Fitting a nanobody to a mixed-charge face of a Streptomyces heavy-metal-associated domain

How do you bind a surface where an acidic helix runs beside strands that carry arginines and a histidine? A charge that suits one patch may be repelled a few residues away, and any polar group buried there needs a partner to replace its water. That is the problem posed by this heavy-metal-associated domain-containing protein from Streptomyces. All structures and effects below come from comparing computed complexes, with nothing measured.

The target sequence is: MALFSRKRNTETGPVVVLQVEGMHCSSCGLSIDDELEEVPGIRSAHTDVRSGRSTIRLEEEATVDTDALVAAVRRAGEYTAQPVG

The starting nanobody is: EVQLVESGGGLVQAGESLRLSCAASGSTGDIYKAGWYRQPPGKQREGVAAIDIYGDIQYAESVKGRFAISKANAKNTVYLQMNSLRPEDTAVYYCKVRVGGYTYWGQGTQVTVSS

Predicted structure:
């Protein structure tokens, strides 16, 4: 059982960062993370409502179309997103 | 192959506290993210709190300062400490985990806060 292993190198793999606009609700970040995490190849997502930054960590060998990530954010609500960097 | 067992729900008075537990078992890889969600009567399920493998924590604004998510790695358990409970916190609370690109949900535990 490897729940929350603190010694694992879980930080490997690609990272995509999006800037998200339109977040004004109590649980917007959690809703956006849920939609992002349903995209195939996504390990986890973390959206900071204050900065608007979504940090999306992919599975080690995954490639994910950025348009799919933007679409996932739009499925969560009246939000827009664009890649950062 | 991941089983989640939630516990700690019940009936309490406004202002009281409860601690929810979600114990994960089965053949699991790393749990990259775990969270608590709730479904109030007649409403859609909403996110409450999440914690990831890196230690980053997110809360819904409505629970910040009152609720605290935590984990006990040795017990494969995630917790939700709910303080200063209000009638609006009444809901079925669900645990969710992400393992290897898959999402698993618990069956839910009822929390009822009476005034």
């Amino acid at each position: 059982m490897a729940l929350f292993s603190r010694k694992r190198n879980t930080e490997t793999g690609p990272v995509v960062v999006l800037q998200v606009e339109g977040m004004h609700c109590s649980s917007c970040g959690l809703s956006i993370d849920d939609e992002l995490e349903e995209v195939p190849g996504i390990r986890s997502a973390h959206t900071d409502v204050r900065s608007g930054r979504s940090t999306i960590r992919l599975e080690e060998e995954a490639t994910v179309d950025t348009d799919a990530l933007v679409a996932a954010v739009r499925r969560a609500g009246e939000y827009t997103a664009q890649p950062v960097g | 192959e991941v089983q989640l067992v939630e516990s700690g729900g019940g009936l309490v008075q406004a202002g009281e506290s409860l601690r929810l537990s979600c114990a994960a078992s089965g053949s699991t890889g790393d749990i990259y993210k775990a969270g608590w969600y709730r479904q109030p009567p007649g409403k859609q399920r909403e996110g409450v709190a999440a914690i990831d493998i890196y230690g980053d924590i997110q809360y819904a604004e409505s629970v910040k300062g009152r609720f605290a998510i935590s984990k006990a790695n040795a017990k494969n358990t995630v917790y939700l400490q709910m303080n200063s409970l209000r009638p609006e916190d009444t809901a079925v609370y669900y645990c969710k985990v992400r393992v290897g690109g898959y999402t698993y949900w618990g069956q839910g535990t009822q929390v009822t806060v009476s005034s």

Numbering runs sequentially along each chain, with no antibody scheme. Each candidate is compared with the parent sequence, meaning the best design so far. Substitutions are always in the binder.

We begin with aspartate in place of Tyr54, a CDR2 residue that rests against the target's Glu11 and Arg57. The candidate is predicted to outperform the parent sequence. Asp54 forms salt bridges with the target's Arg43 and Arg57, so a small acid probably suits this basic patch better than an aromatic ring does. The binder's Lys96 loses its salt bridge to target Glu37, but Asp54 is carried forward.

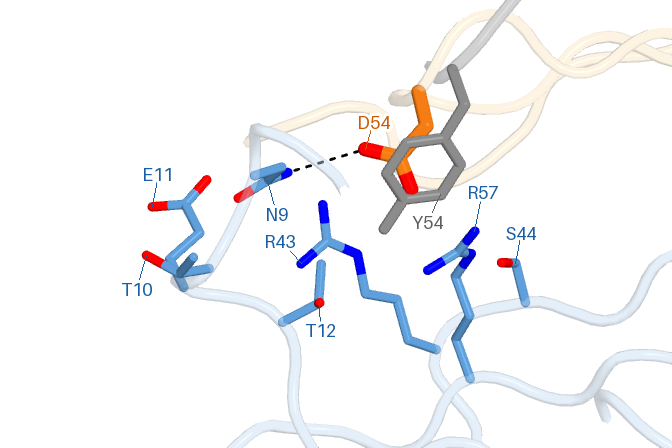
Aspartate in place of Tyr54 near target Glu11, Arg43 and Arg57, with the old side chain gray, the new one orange and target residues blue. The close-ups each come from a single predicted structure, whose polar contacts are dashed; some don't hold up in repeat predictions, and the text doesn't count them.

The next candidate has methionine in place of Tyr32 and arginine in place of Lys33, both in CDR1. The tyrosine lies against target Arg43 and Glu59, while the lysine pairs with Asp33 and Glu37 and hydrogen bonds to the Ala45 backbone. Predicted affinity falls sharply, and no reliable binding arrangement emerges. Losing the ring could matter, as could crowding the lysine's site with a bulkier group, but the two effects cannot be separated.

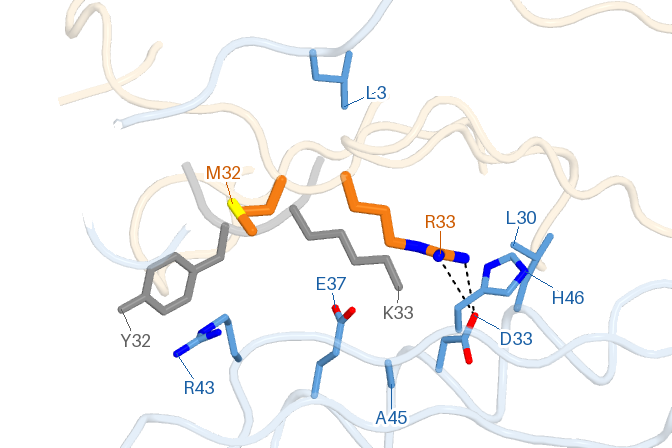
Methionine in place of Tyr32 and arginine in place of Lys33, with target Asp33, Glu37, Arg43 and Ala45.

Now take aspartate in place of Gln58 and histidine in place of Tyr59, in CDR2. The glutamine contacts target Leu30 and His46 and hydrogen bonds to Asp33 and the Thr47 backbone, whereas the tyrosine only grazes Leu30. The computed effect is unfavorable. Asp58 hydrogen bonds to His46 but sits close to the target's Asp33 and loses the backbone bond. Repulsion between the acids is plausible, although His59, still grazing Leu30, may contribute.

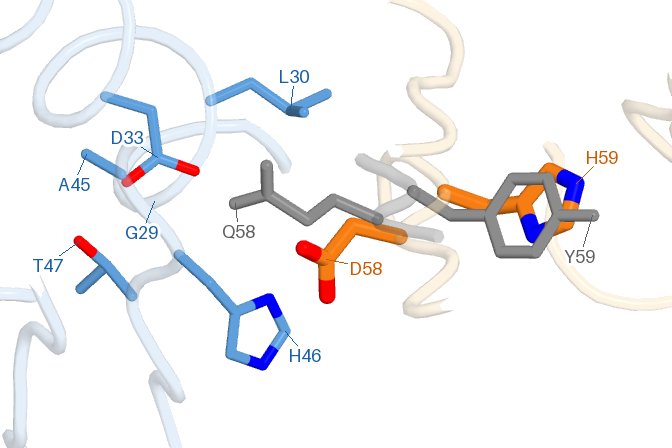
Aspartate in place of Gln58 and histidine in place of Tyr59, with target Leu30, Asp33, His46 and Thr47.

Asparagine in place of Gln58 shortens that same side chain by one carbon and retains its amide. This is predicted to favor binding. Asn58 keeps the contacts with target Leu30 and the Thr47 backbone, though those with His46 and Asp33 drop out of this model. Nearby, the binder's Asp56 settles against His46, and its Glu61 rearranges its bonds to Ser26. The shorter amide may let this stretch seat more comfortably, and it joins the parent sequence.

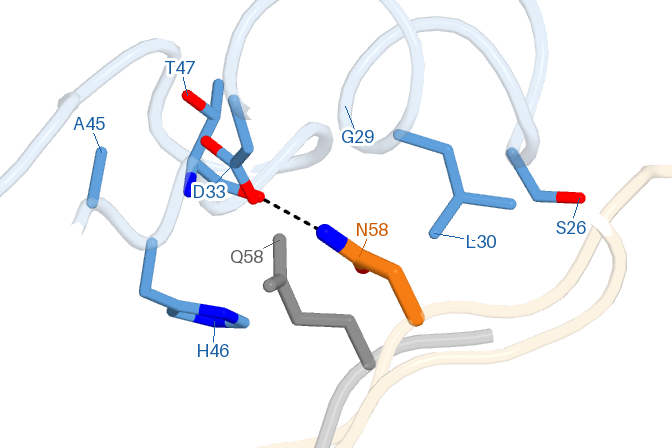
Asparagine in place of Gln58, with target Leu30, Asp33, His46 and Thr47.

In CDR3, a candidate puts leucine in place of Gly100 and threonine in place of Gly101. Both glycines brush target Glu59, and Gly101 also brushes Ile42. The predicted outlook for binding is positive. Leu100 finds no lasting partner and Thr101 only skims target Glu38, Val39 and Pro40, so their own contacts explain little. Replacing two glycines may stiffen the loop. Elsewhere, the binder's Tyr32 gains a hydrogen bond to Glu59, while its Lys33 loses the salt bridge to Asp33 and its Asp54 the one to Arg57. Both substitutions go forward, with neither credited alone.

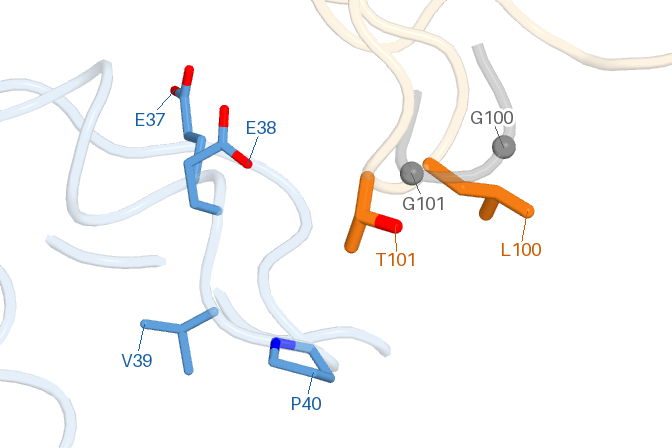
Leucine in place of Gly100 and threonine in place of Gly101 near target Glu38, Val39 and Pro40, with the old binder overlaid on the new pose.

Next come serine in place of Gly29, a CDR1 residue with no consistent target contact, and tyrosine in place of Asp54, which pairs with target Arg43. In the modelled complex, this candidate binds less favorably than the parent sequence. Ser29 just reaches the target's N-terminus. Tyr54 hydrogen bonds to Arg43 and lies against Ser44 and Arg57, but the salt bridge is gone, as is the grip of binder Asp56 on His46. This fits the earlier preference for aspartate, though the serine is not isolated.

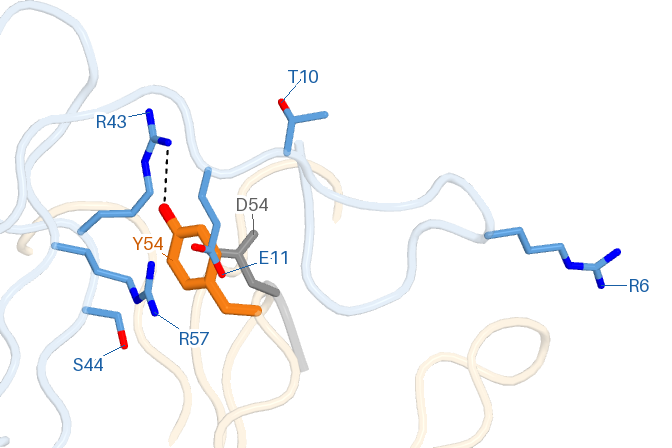
Tyrosine in place of Asp54, with target Arg43, Ser44 and Arg57.

Isoleucine in place of Leu100 changes the branching of a side chain that has no stable contact with the target. The binder is predicted to perform about like the parent sequence. Ile100 finds no partner either, which probably explains the indifference, and leucine stays.

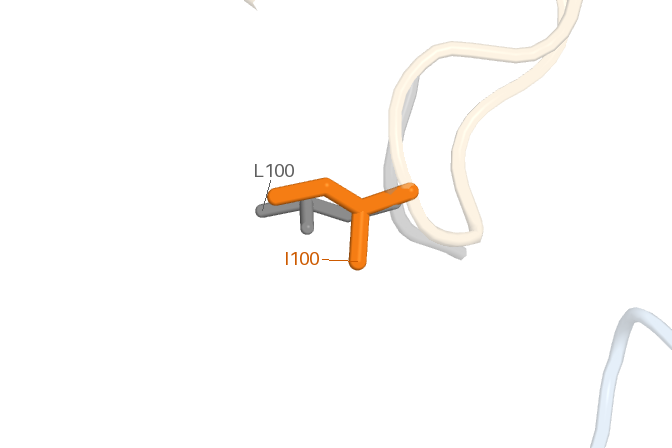
Isoleucine in place of Leu100, with no target residue close enough to draw.

Another candidate combines threonine in place of Ile53 with glutamine in place of Asp54. The isoleucine lightly touches target Arg43, the aspartate's salt-bridge partner. The result is a loss in predicted affinity. The binder shifts on the target, leaving Thr53 without a regular contact and Gln54 against Arg57. Binder Lys33 and Lys96 regain salt bridges, but Tyr32 lets go of Glu59. Removing the charge at position 54 is again a reasonable suspect, with the threonine a possible contributor.

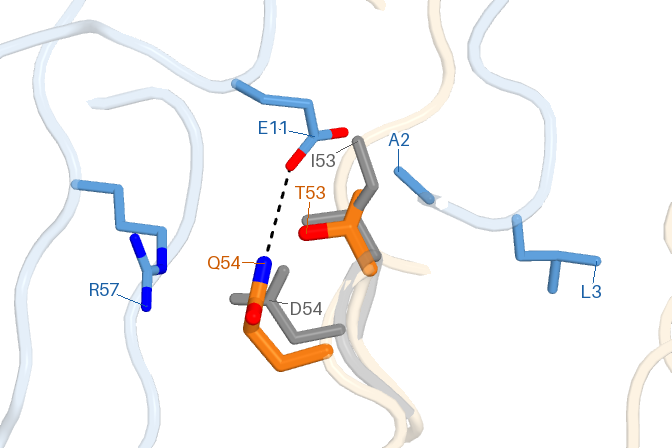
Threonine in place of Ile53 and glutamine in place of Asp54 near target Glu11 and Arg57, with the old binder overlaid on the new pose.

Consider glycine in place of Arg98. This CDR3 arginine forms a salt bridge with target Glu37 and hydrogen bonds to the backbone of Ile42 and Arg43. The computed effect is strongly unfavorable, with no dependable pose left to inspect. Arginine can engage an acid and several backbone carbonyls at once, and glycine has no side chain to do either.

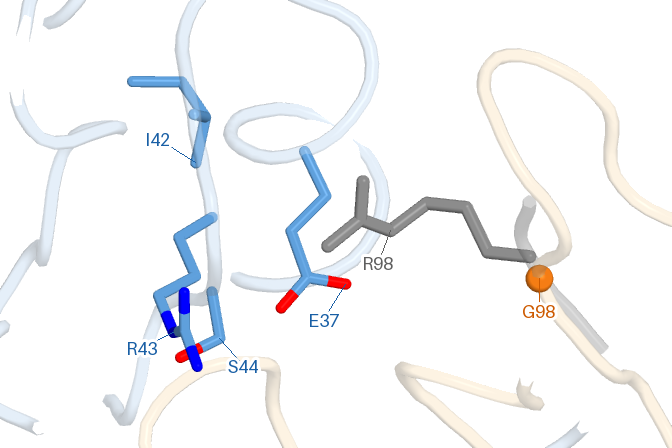
Glycine in place of Arg98, overlaid on the parent pose, with target Glu37, Ile42 and Arg43.

Glutamine in place of Asp30 alters a CDR1 residue that leans on target Lys7. It is predicted to be roughly neutral for binding. Gln30 merely brushes Ser5, suggesting that this contact with the target's N-terminal stretch contributes little. The parent sequence keeps aspartate.

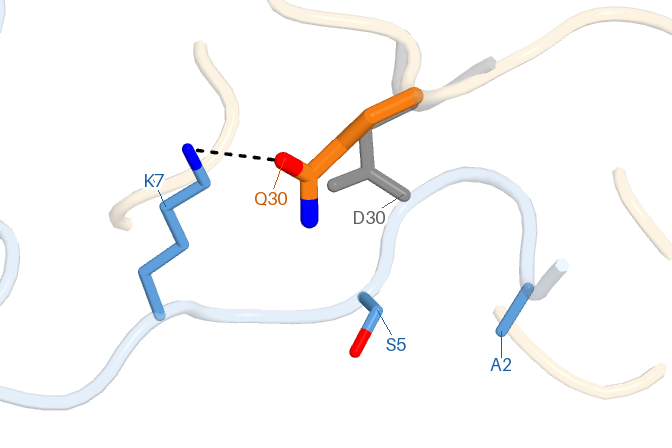
Glutamine in place of Asp30, with target Ala2, Ser5 and Lys7.

Valine in place of Ile57 trims a CDR2 residue in only slight contact with target His46. The predicted outlook is about neutral. Val57 hydrogen bonds to His46 through its backbone, while binder Asp56 and Glu61 lose some packing. These small changes may cancel, and isoleucine remains.

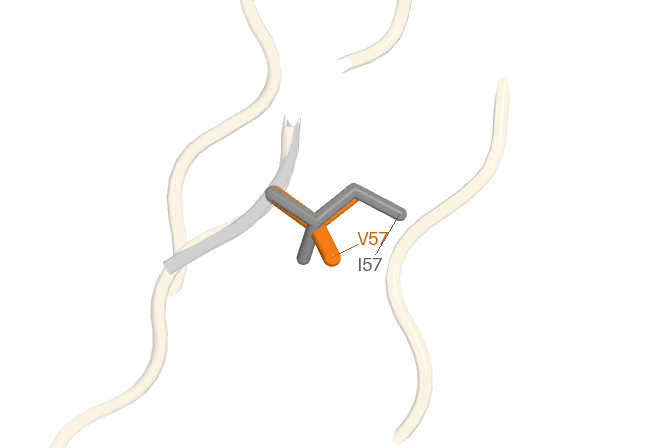
Valine in place of Ile57, with no target residue near enough to show.

Then there is tyrosine in place of Asp54 together with lysine in place of Asn58. The aspartate pairs with target Arg43. In the current parent, the asparagine contacts Leu30 and His46 and hydrogen bonds to Asp33 and the Thr47 backbone. The modelled candidate binds far less favorably than the parent sequence. Lys58 does form a salt bridge with Asp33, but the binder moves, Tyr54 ends up against target Arg6, Lys7, Arg8 and Glu11, and binder Tyr32 and Asp52 lose their bonds to Glu59 and Ser44. A new ion pair apparently cannot repay that disruption.

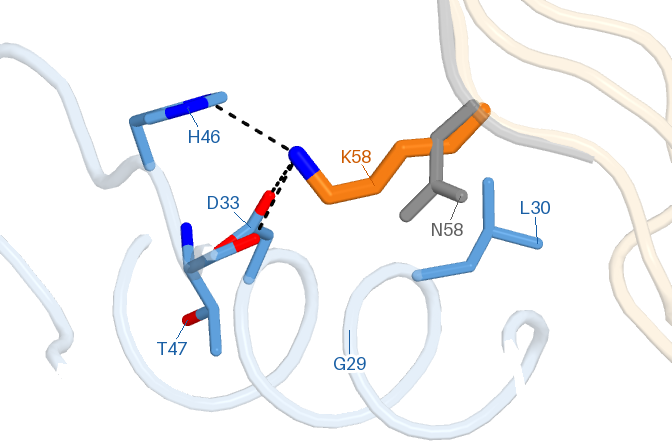
Lysine in place of Asn58 near target Leu30, Asp33, His46 and Thr47, with the old binder overlaid on the new pose.

Tryptophan in place of Arg98 puts a large ring where the arginine holds target Glu37 and the Ile42 and Arg43 backbone. The candidate is predicted to underperform the parent sequence by a wide margin, and its placement is uncertain. Since glycine fares similarly, bulk alone seems insufficient, and the site probably needs arginine's charge and hydrogen bond donors.

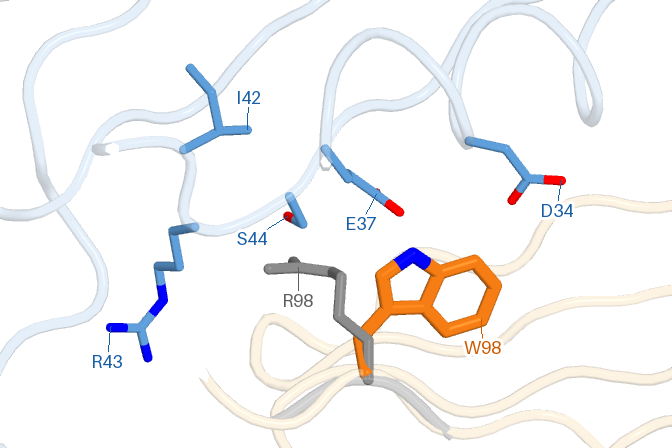
Tryptophan in place of Arg98, overlaid on the parent pose, with target Glu37, Ile42 and Arg43.

Lysine in place of Asn58 also appears on its own, replacing the amide that sits among target Leu30, Asp33, His46 and Thr47. Predicted affinity drops steeply, and no trustworthy pose results. The lysine is therefore enough to do the predicted damage without Tyr54. Despite the acid nearby, the space may be too tight for a long, charged side chain.

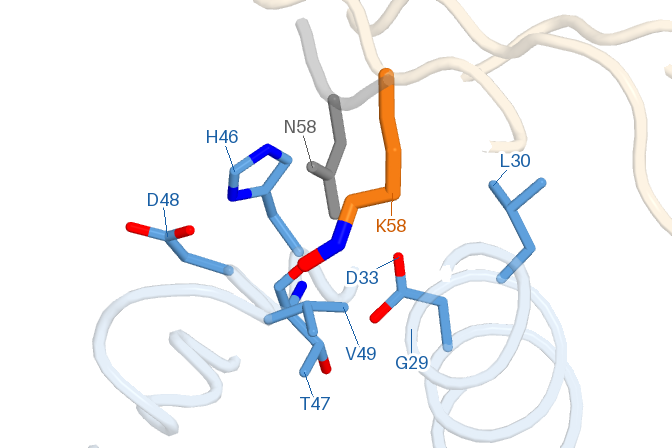
Lysine in place of Asn58, with target Leu30, Asp33, His46 and Thr47.

One position along is lysine in place of Tyr59, whose contact with target Leu30 is marginal. The computed effect is unfavorable. Lys59 touches Leu30 just as lightly, but binder Glu61 loses its packing against Val49 and Arg50, and Arg98 loses its salt bridge to Glu37. The direct contact does not explain this. The tyrosine may support the binder's own local structure, which would also fit the earlier candidate containing His59.

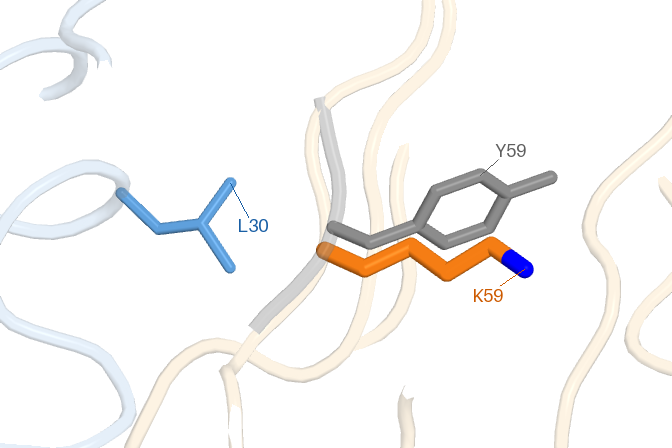
Lysine in place of Tyr59, with target Leu30.

Arginine in place of Asn58 offers a guanidinium group where the amide bonds to target Asp33 and the Thr47 backbone. This is predicted to be very unfavorable for binding, and the complex has no well-defined arrangement. With lysine and arginine both faring poorly and asparagine ahead of glutamine, the likeliest reading is that this site prefers something short and neutral.

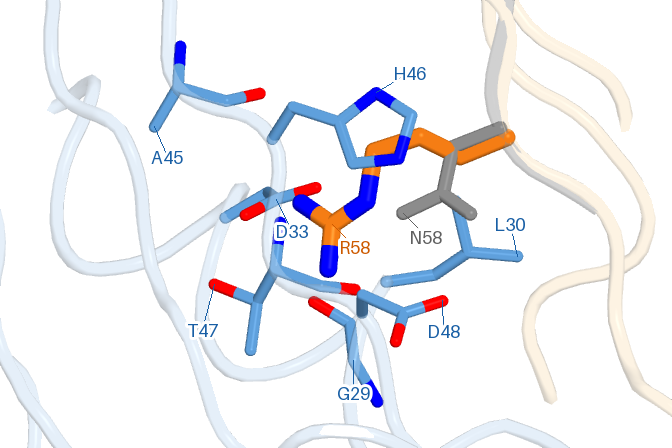
Arginine in place of Asn58, overlaid on the parent pose, with target Leu30, Asp33, His46 and Thr47.

The best design overall carries Asp54, Asn58, Leu100 and Thr101. It is predicted to bind far better than the starting nanobody, with a confidently modelled interface.

Its sequence is: EVQLVESGGGLVQAGESLRLSCAASGSTGDIYKAGWYRQPPGKQREGVAAIDIDGDINYAESVKGRFAISKANAKNTVYLQMNSLRPEDTAVYYCKVRVLTYTYWGQGTQVTVSS

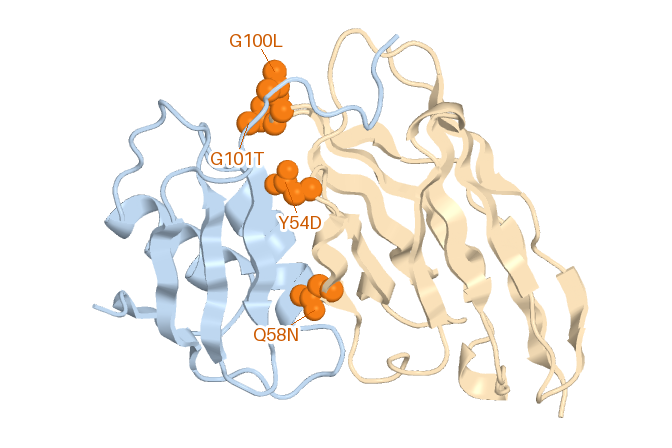
The whole final complex, with the target pale blue, the binder pale orange and side chains that differ from the start as orange spheres.

The predictions favor charges matched to each patch of this target. On the binder, that means arginine at position 98 for target Glu37 and the neighbouring backbone, and aspartate at 54 for target Arg43. Position 58 does best with a short, neutral amide between target Leu30, Asp33, His46 and Thr47. The binder's Tyr32 and Lys33 are worth keeping, though they were only changed together, and so is Tyr59. Binder Tyr37 and Lys96 hold target Asp34, and Glu61 and Ser62 hold Ser26, but none of these was varied.

The models also favor leucine and threonine over the glycine pair at 100 and 101, and they tolerate the conservative substitutions tried at 30, 57 and 100. They argue against replacing Arg98, against neutralizing Asp54, and against a charge at 58, even the positive one that the target's Asp33 seems to invite.